Designing a minibinder against a Rap1a immunity protein

The target is a Rap1a immunity protein domain-containing protein from Burkholderiales, possibly a single domain of it.

Target sequence: MKALALSLALLLCPLHAPAQESAAQVTDAQLADYQLGLEAGCRSSGLRRGDSPAKIEAYCGCVMKTLRDNVTRGEWQQAFYFFSKDMPREEMQVLSAVTPKFQACR

Starting binder sequence: EKLSEEEYEKMKEIFKKLESLKKYYKNSEKKFAEMVITELLLEGYSKEEILSLVEEFVEEFFESEEEREKMMKVFEKILEEFLKN

In silico complex, binder last:
């Protein structure tokens, strides 16, 4: 009986992570930084692909506009929160409805 | 050679724009250098111009010679990777 009670308590503790409350604390300044980093990453990837500067500007400008047009503030906060915690799968899930739309930027 | 004032201010703007991102990346030194090198290459600077720009900036923003040497090696490696492919 005693060992089972201890095991149950240990299992319940990890389930109380307050991730949602932490995401709500993400500031506009942090979101501006996040968007700058996403654009910089897009530009670096384009350069590695061998895309011209003009193509990189057009594609990454379109990608960033698509994100700004389709992502709510709450979703931005959640994505940044996962990014800041090094949780890339969860970050991508937040943005997953929008990333297919980048094909129209090609 | 020495940077024109216009070239120096443009490089400083690039570094400042990207500096705030450093705290968010795991290998922030490499990722930061990649972003800086990318922007300088997209502005049309040559290898020699980029190395001169970065050297002057590193001297301004890093306190110890050890940190400056480390960052210069990181920039040189990233630039080499971009220029080979």
């Amino acid at each position: 009986m005693k060992a089972l009670a201890l095991s149950l308590a240990l299992l319940l503790c990890p389930l109380h992570a307050p991730a949602q409350e932490s995401a709500a604390q993400v500031t506009d300044a942090q979101l501006a930084d996040y968007q700058l980093g996403l654009e910089a990453g897009c530009r670096s990837s384009g350069l590695r692909r061998g895309d011209s500067p003009a193509k990189i500007e057009a594609y990454c400008g379109c990608v960033m506009k698509t994100l700004r047009d389709n992502v709510t503030r709450g979703e931005w906060q959640q994505a940044f929160y996962f990014f800041s915690k090094d949780m890339p799968r969860e970050e991508m899930q937040v943005l997953s409805a929008v990333t297919p739309k980048f094909q129209a930027c090609r | 050679e020495k940077l024109s004032e216009e070239e120096y201010e443009k490089m400083k703007e690039i570094f400042k724009k990207l500096e705030s991102l450093k705290k968010y990346y795991k290998n922030s030194e490499k990722k930061f250098a990649e972003m800086v090198i990318t922007e300088l290459l997209l502005e049309g600077y040559s290898k020699e111009e980029i190395l001169s720009l970065v050297e002057e900036f590193v001297e301004e923003f890093f306190e110890s010679e050890e940190e400056r040497e480390k960052m210069m090696k990181v920039f040189e490696k990233i630039l080499e990777e971009f220029l080979k492919n």

All structures and outcomes here come from computed predictions, and none from measurements of binding.

1. What happens when the starting binder receives Y24→P in helix 1, with E34→K and M35→L in helix 2? Predicted affinity falls sharply. Originally, Y24 rests against target D33, F80 and F83, E34 forms a salt bridge with target R48, and M35 touches target A40. The mutant cannot be placed reliably. Proline may disrupt the helix and lysine may repel R48, but their effects cannot be separated.

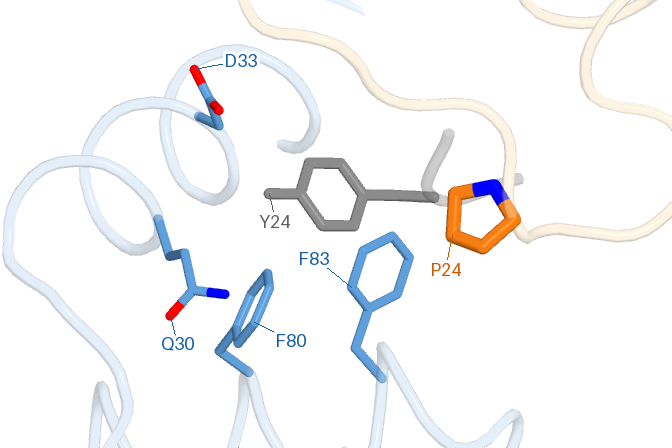
Y24→P overlaid on the earlier pose near target D33, F80 and F83, with the old side chain gray, the new one orange and target residues blue. These views use one predicted model apiece and draw its polar contacts as dashes; the text counts only contacts that most of the models share.

2. How does the starting design, still the current lead, respond to K17→V in helix 1 plus M35→I and T38→H in helix 2? Predicted affinity drops steeply. In the lead, K17 touches target L36, while T38 nestles among target R43, S44 and L47 and hydrogen-bonds to S44. No dependable pose emerges for the mutant. Histidine may be too bulky there, and valine and isoleucine generally suit helices less well than the residues they replace.

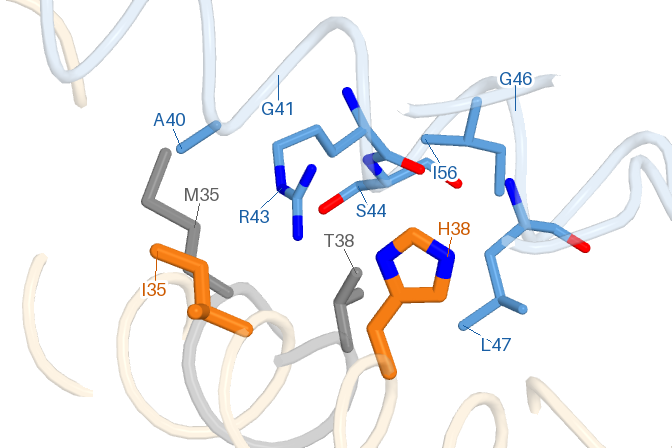
T38→H and M35→I overlaid on the earlier pose near target A40, R43, S44 and L47.

3. What follows from E39→S in helix 2 and F82→Y in helix 4? There is a large fall in predicted affinity. Binder E39 pairs with target R43, and F82 lies against target L47 and R48. Serine cannot make that salt bridge, and tyrosine adds a hydroxyl beside a hydrophobic residue. Either could matter, as the mutant's placement is uncertain.

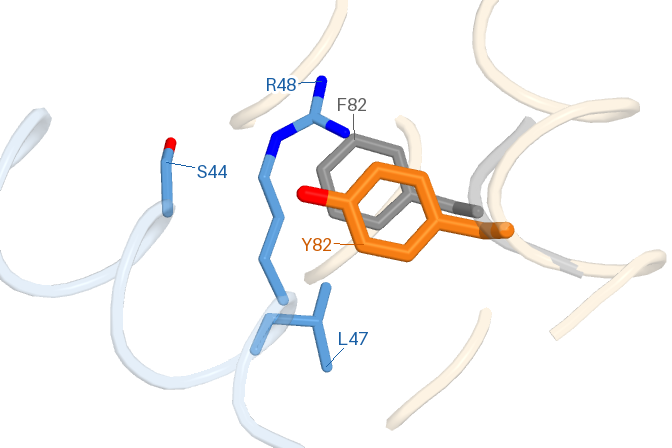
F82→Y overlaid on the earlier pose beside target S44, L47 and R48.

4. How does the binder fare with two larger side chains, L21→F in helix 1 and F82→W in helix 4? Predicted affinity falls. Where L21 touches target D33, L36 and G37, phenylalanine keeps only D33. W82 retains target L47 and R48, but the binder moves, drawing its L42 away from target R43 and I56. The extra bulk may keep the helices from seating closely.

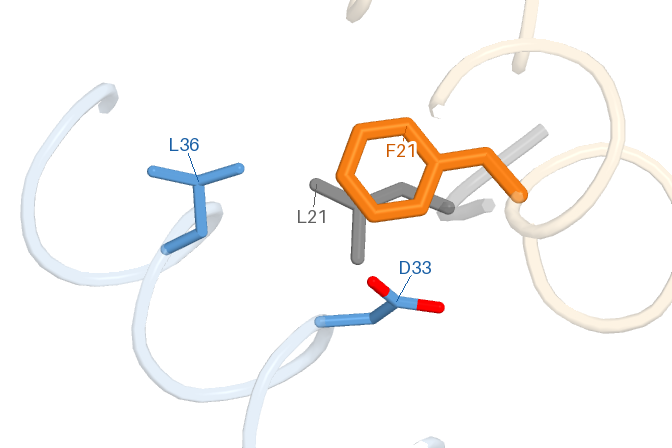
L21→F near target D33 and L36, with the old binder overlaid on the new pose.

5. What is the effect of Y24→W in helix 1, K26→V in the following loop and E34→Q in helix 2? The mutant has lower predicted affinity. Tryptophan keeps the tyrosine's partners, reaches target P18 and Q30, and hydrogen-bonds to target D33. However, neutral Q34 gives up the salt bridge and only grazes target S44 and R48, while V26 loses a faint contact with target D86. These losses may outweigh the larger ring's gains.

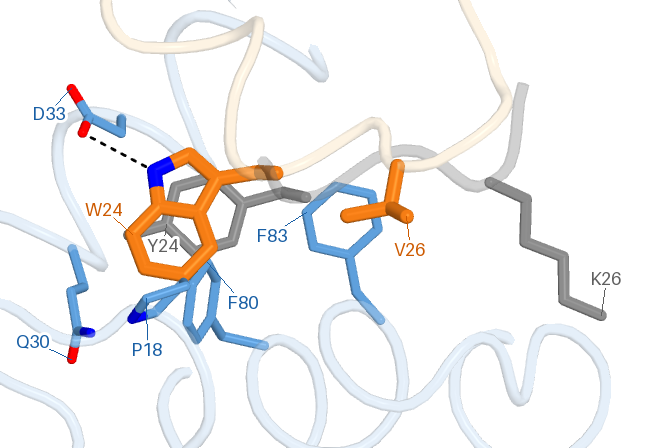
Y24→W and K26→V near target P18, Q30, D33, F80 and F83, with the old binder overlaid on the new pose.

6. Where do K17→Y and S20→R in helix 1, together with E39→D in helix 2, take the design? They bring predicted affinity far down. In the lead, K17 meets target L36, S20 hydrogen-bonds to target D33, and E39 pairs with target R43. The mutant has no trustworthy pose. Aspartate preserves the charge, so crowding by the two larger helix 1 residues is a plausible, unproven cause.

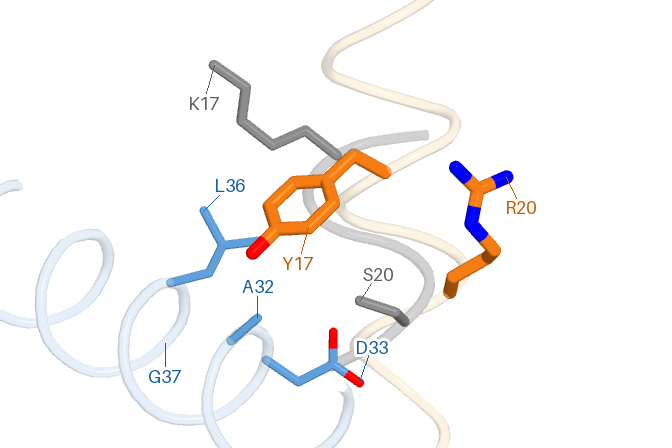
K17→Y and S20→R overlaid on the earlier pose near target D33, L36 and G37.

7. What comes of K17→G in helix 1 combined with E34→R and E39→V in helix 2? Predicted affinity falls a long way. The mutations remove the acids that pair with target R48 and R43, along with the side chain touching target L36. The resulting arrangement is unclear, but lost charge pairing and a helix loosened by glycine could both contribute.

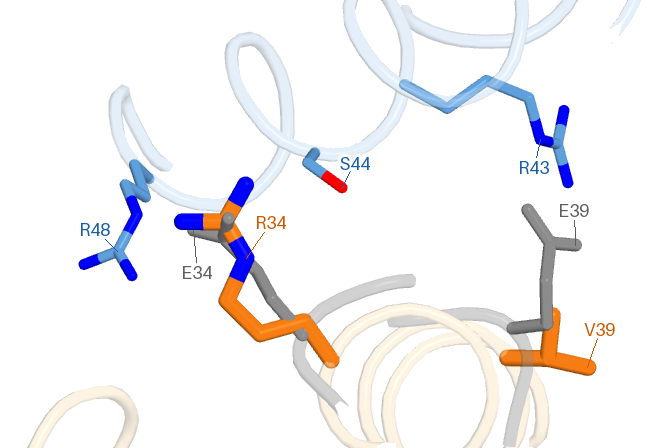
E34→R and E39→V overlaid on the earlier pose near target R43, S44 and R48.

8. What if both mutations lie in helix 2, as E34→R and L41→F? Predicted affinity declines. Binder F41 touches target L47 just as leucine does, but R34 puts a positive charge close to target R48, where glutamate makes a salt bridge. The binder shifts, and its Y24 gains a hydrogen bond to target D33. Repulsion is a likely cause of the decline, though F41 may contribute.

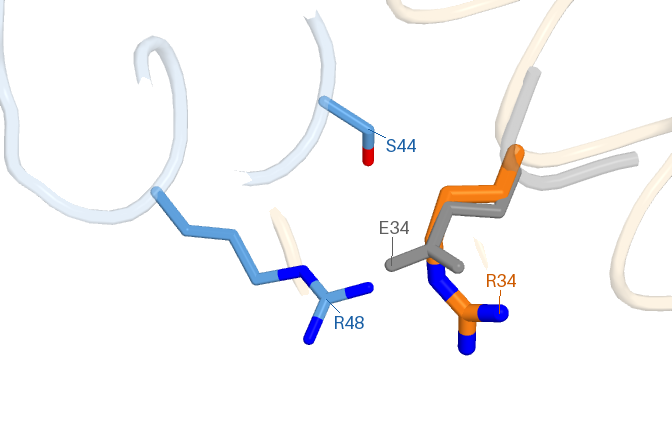
E34→R beside target S44 and R48.

9. How do Y24→Q in helix 1 and L42→I in helix 2 compare with the current lead? Predicted affinity goes down. Binder I42 keeps leucine's contacts with target R43, P53 and I56. Q24, however, only brushes target Q30, D33, F80 and S84, and loses F83. This suggests that the target's phenylalanines favor a broad ring over a flexible polar side chain.

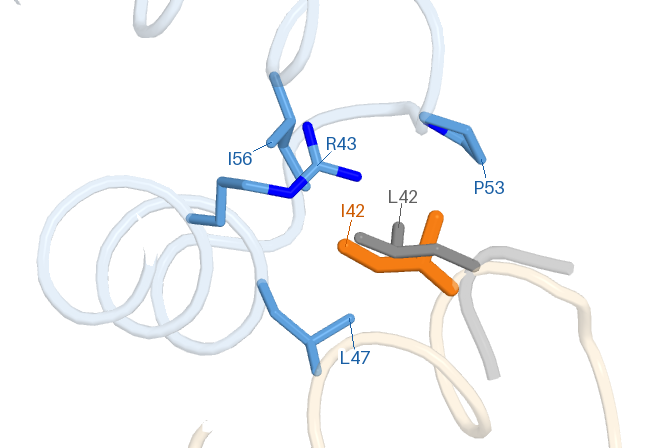
L42→I among target R43, L47, P53 and I56.

10. What do L18→F in helix 1 and L53→I in helix 3 do? Predicted affinity rises, and this mutant becomes the current lead. Binder L18 hardly reaches target A40, whereas phenylalanine settles against it, perhaps filling the space over the small alanine. Position 53 has no lasting target contact in either form, so any effect from it is presumably indirect. The gain comes despite binder S20 losing its hydrogen bond to target D33.

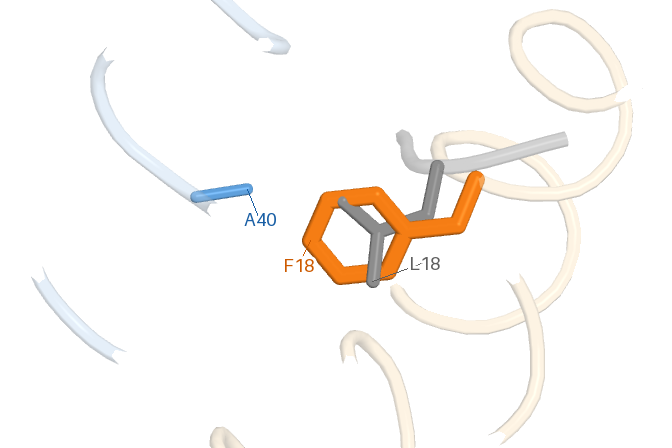
L18→F beside target A40.

11. How does this lead respond to E29→L and E39→D in helix 2, plus N85→Q at the C-terminus? Predicted affinity holds about steady, and the mutations are not kept. Binder position 29 stays off the interface, D39 maintains the salt bridge to target R43, and the longer Q85 reaches target R48. Binder S20 regains its bond to target D33, but K26 loses a salt bridge with target D86, so gains and losses may cancel.

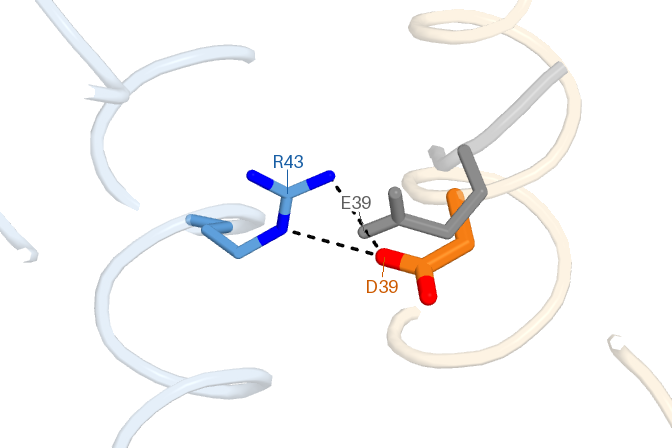
E39→D beside target R43.

12. What results from Y25→R in helix 1 with E39→Y and L41→F in helix 2? A steep fall in predicted affinity follows. In the lead, Y25 leans on target F83, E39 pairs with target R43, and L41 touches target L47. The mutant cannot be positioned with confidence. Losing both the ring at 25 and the charge at 39 could explain this.

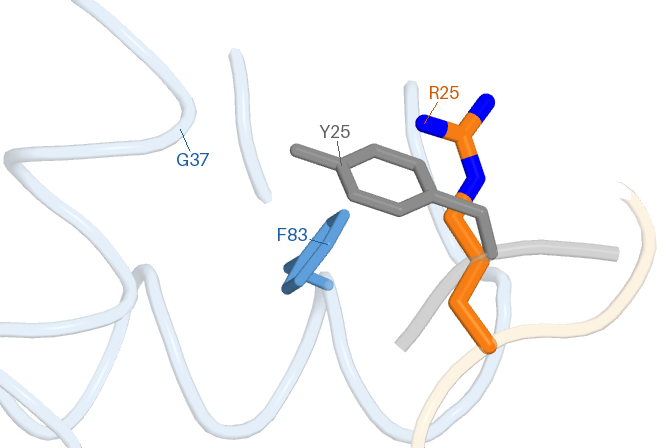
Y25→R overlaid on the earlier pose near target G37 and F83.

13. And what about Y25→F in helix 1 with E39→K in helix 2? Predicted affinity falls heavily. Phenylalanine preserves the ring that meets target F83, whereas lysine reverses the charge facing target R43. The reversal is the likelier cause, although the mutant has no reliable pose and the missing hydroxyl could matter too.

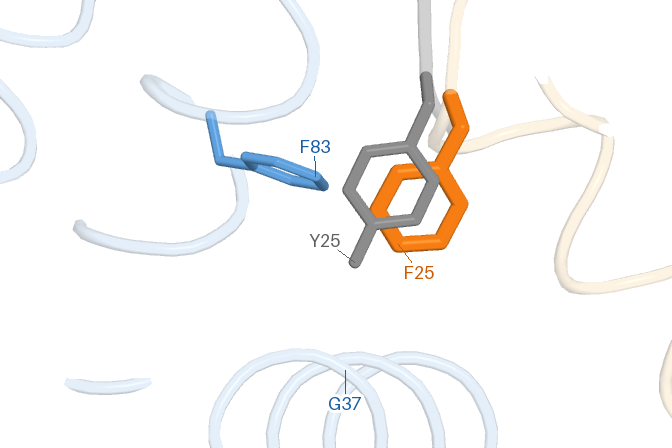
Y25→F near target G37 and F83.

14. How does the design fare with E5→P in helix 1, F62→Y in a loop and F82→L in helix 4? Predicted affinity rises, making this the current lead. Binder positions 5 and 62 remain off the interface. The smaller L82 keeps target R48 but releases L47, which binder L42 now touches. Binder N85 also reaches target R48, while T38 loses its hydrogen bond to target S44. Leucine may let its neighbors settle closer, but the distant mutations could share the credit.

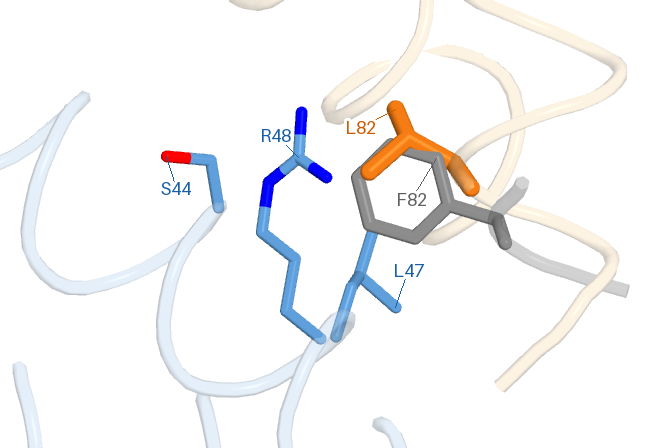
F82→L near target S44, L47 and R48.

15. What happens when this lead takes E34→R and L41→M in helix 2? Predicted affinity drops greatly. Binder M41 still touches target L47, but R34 replaces the salt bridge to target R48 with a like-charge encounter. The binder shifts, restoring T38's hydrogen bond while its E81 and N85 lose R48 and its L42 loses L47. As in mutant 8, repulsion probably unsettles this patch.

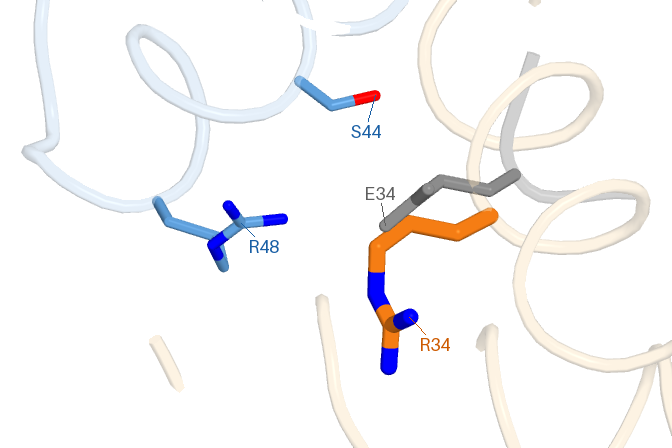
E34→R next to target S44 and R48.

16. What is the outcome of S20→I in helix 1, E39→D in helix 2 and C-terminal N85→Q? Predicted affinity rises, and all three pass into the current lead. Serine at 20 has no steady partner by this stage, whereas isoleucine lies against target D33 and L36. D39 keeps the bridge to target R43, and Q85 adds a hydrogen bond to target L47's backbone while still touching R48. The pose changes, moving binder L21 from target D33 to A40 and returning L82 to L47, though binder K17 ends up near the like-charged R43. Since E39→D and N85→Q bring no gain in mutant 11, hydrophobic contact from I20 is a reasonable explanation, but the backgrounds differ.

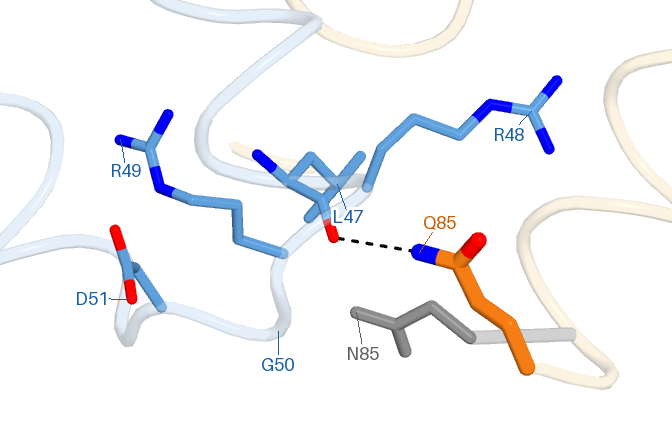
N85→Q near target L47, R48 and R49.

17. What do K22→V in helix 1 and F61→L in helix 3 bring? Predicted affinity falls sharply. Neither position has a steady target contact before or after, so direct contacts do not explain the result. The binder nevertheless shifts, with its I20 leaving target D33 and its L21 trading target A40 for D33 and G37. The mutations may alter how the binder's helices support one another.

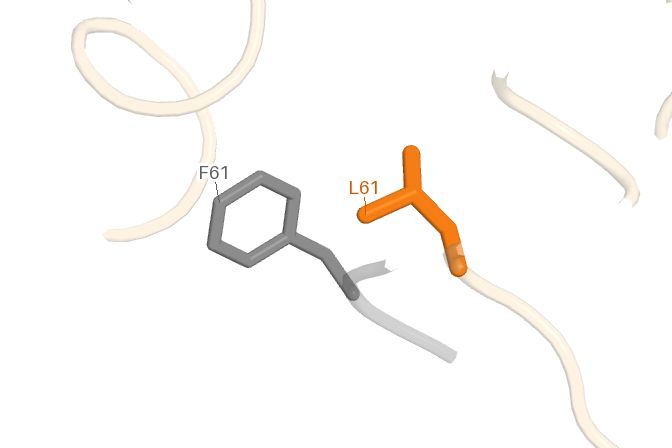
F61→L, with no target residue close enough to be drawn.

The best design overall is mutant 16, which carries E5→P, L18→F, S20→I, E39→D, L53→I, F62→Y, F82→L and N85→Q. Its predicted affinity is far above that of the start, and its interface is modelled with confidence.

Final binder sequence: EKLSPEEYEKMKEIFKKFEILKKYYKNSEKKFAEMVITDLLLEGYSKEEILSIVEEFVEEFYESEEEREKMMKVFEKILEELLKQ

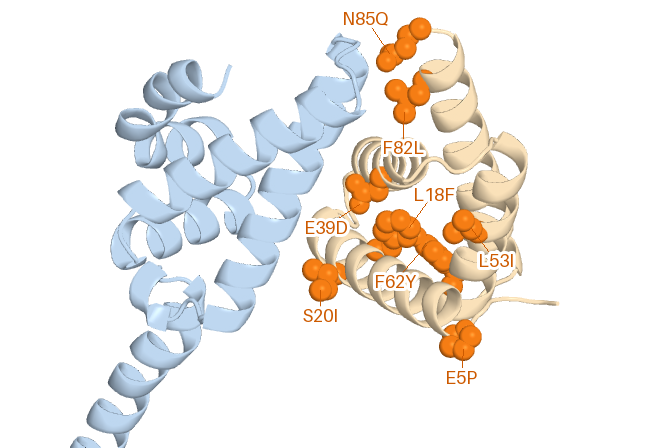
The whole final complex, with the target pale blue, the binder pale orange and side chains that differ from the start as orange spheres.

The predictions favor acids facing the target's arginines: binder E34 and E81 at R48, and glutamate or aspartate at 39 for R43. They favor aromatic rings at binder 24 and 25 against target F80 and F83, with hydrophobic I20, L21 and M35 along target D33, L36 and A40, and phenylalanine at 18. Around target L47 and the neighboring P53 and I56, they favor a compact T38 and leucines at 41, 42 and 82, with Q85 reaching the backbone.

Because mutations always come in groups, each preference is an inference. The predictions argue most consistently against removing or reversing the negative charges at 34 and 39. They also discourage losing the ring at 24, adding bulk at 21, 38 or 82, and assuming that positions off the interface, such as 22 and 61, are free to change.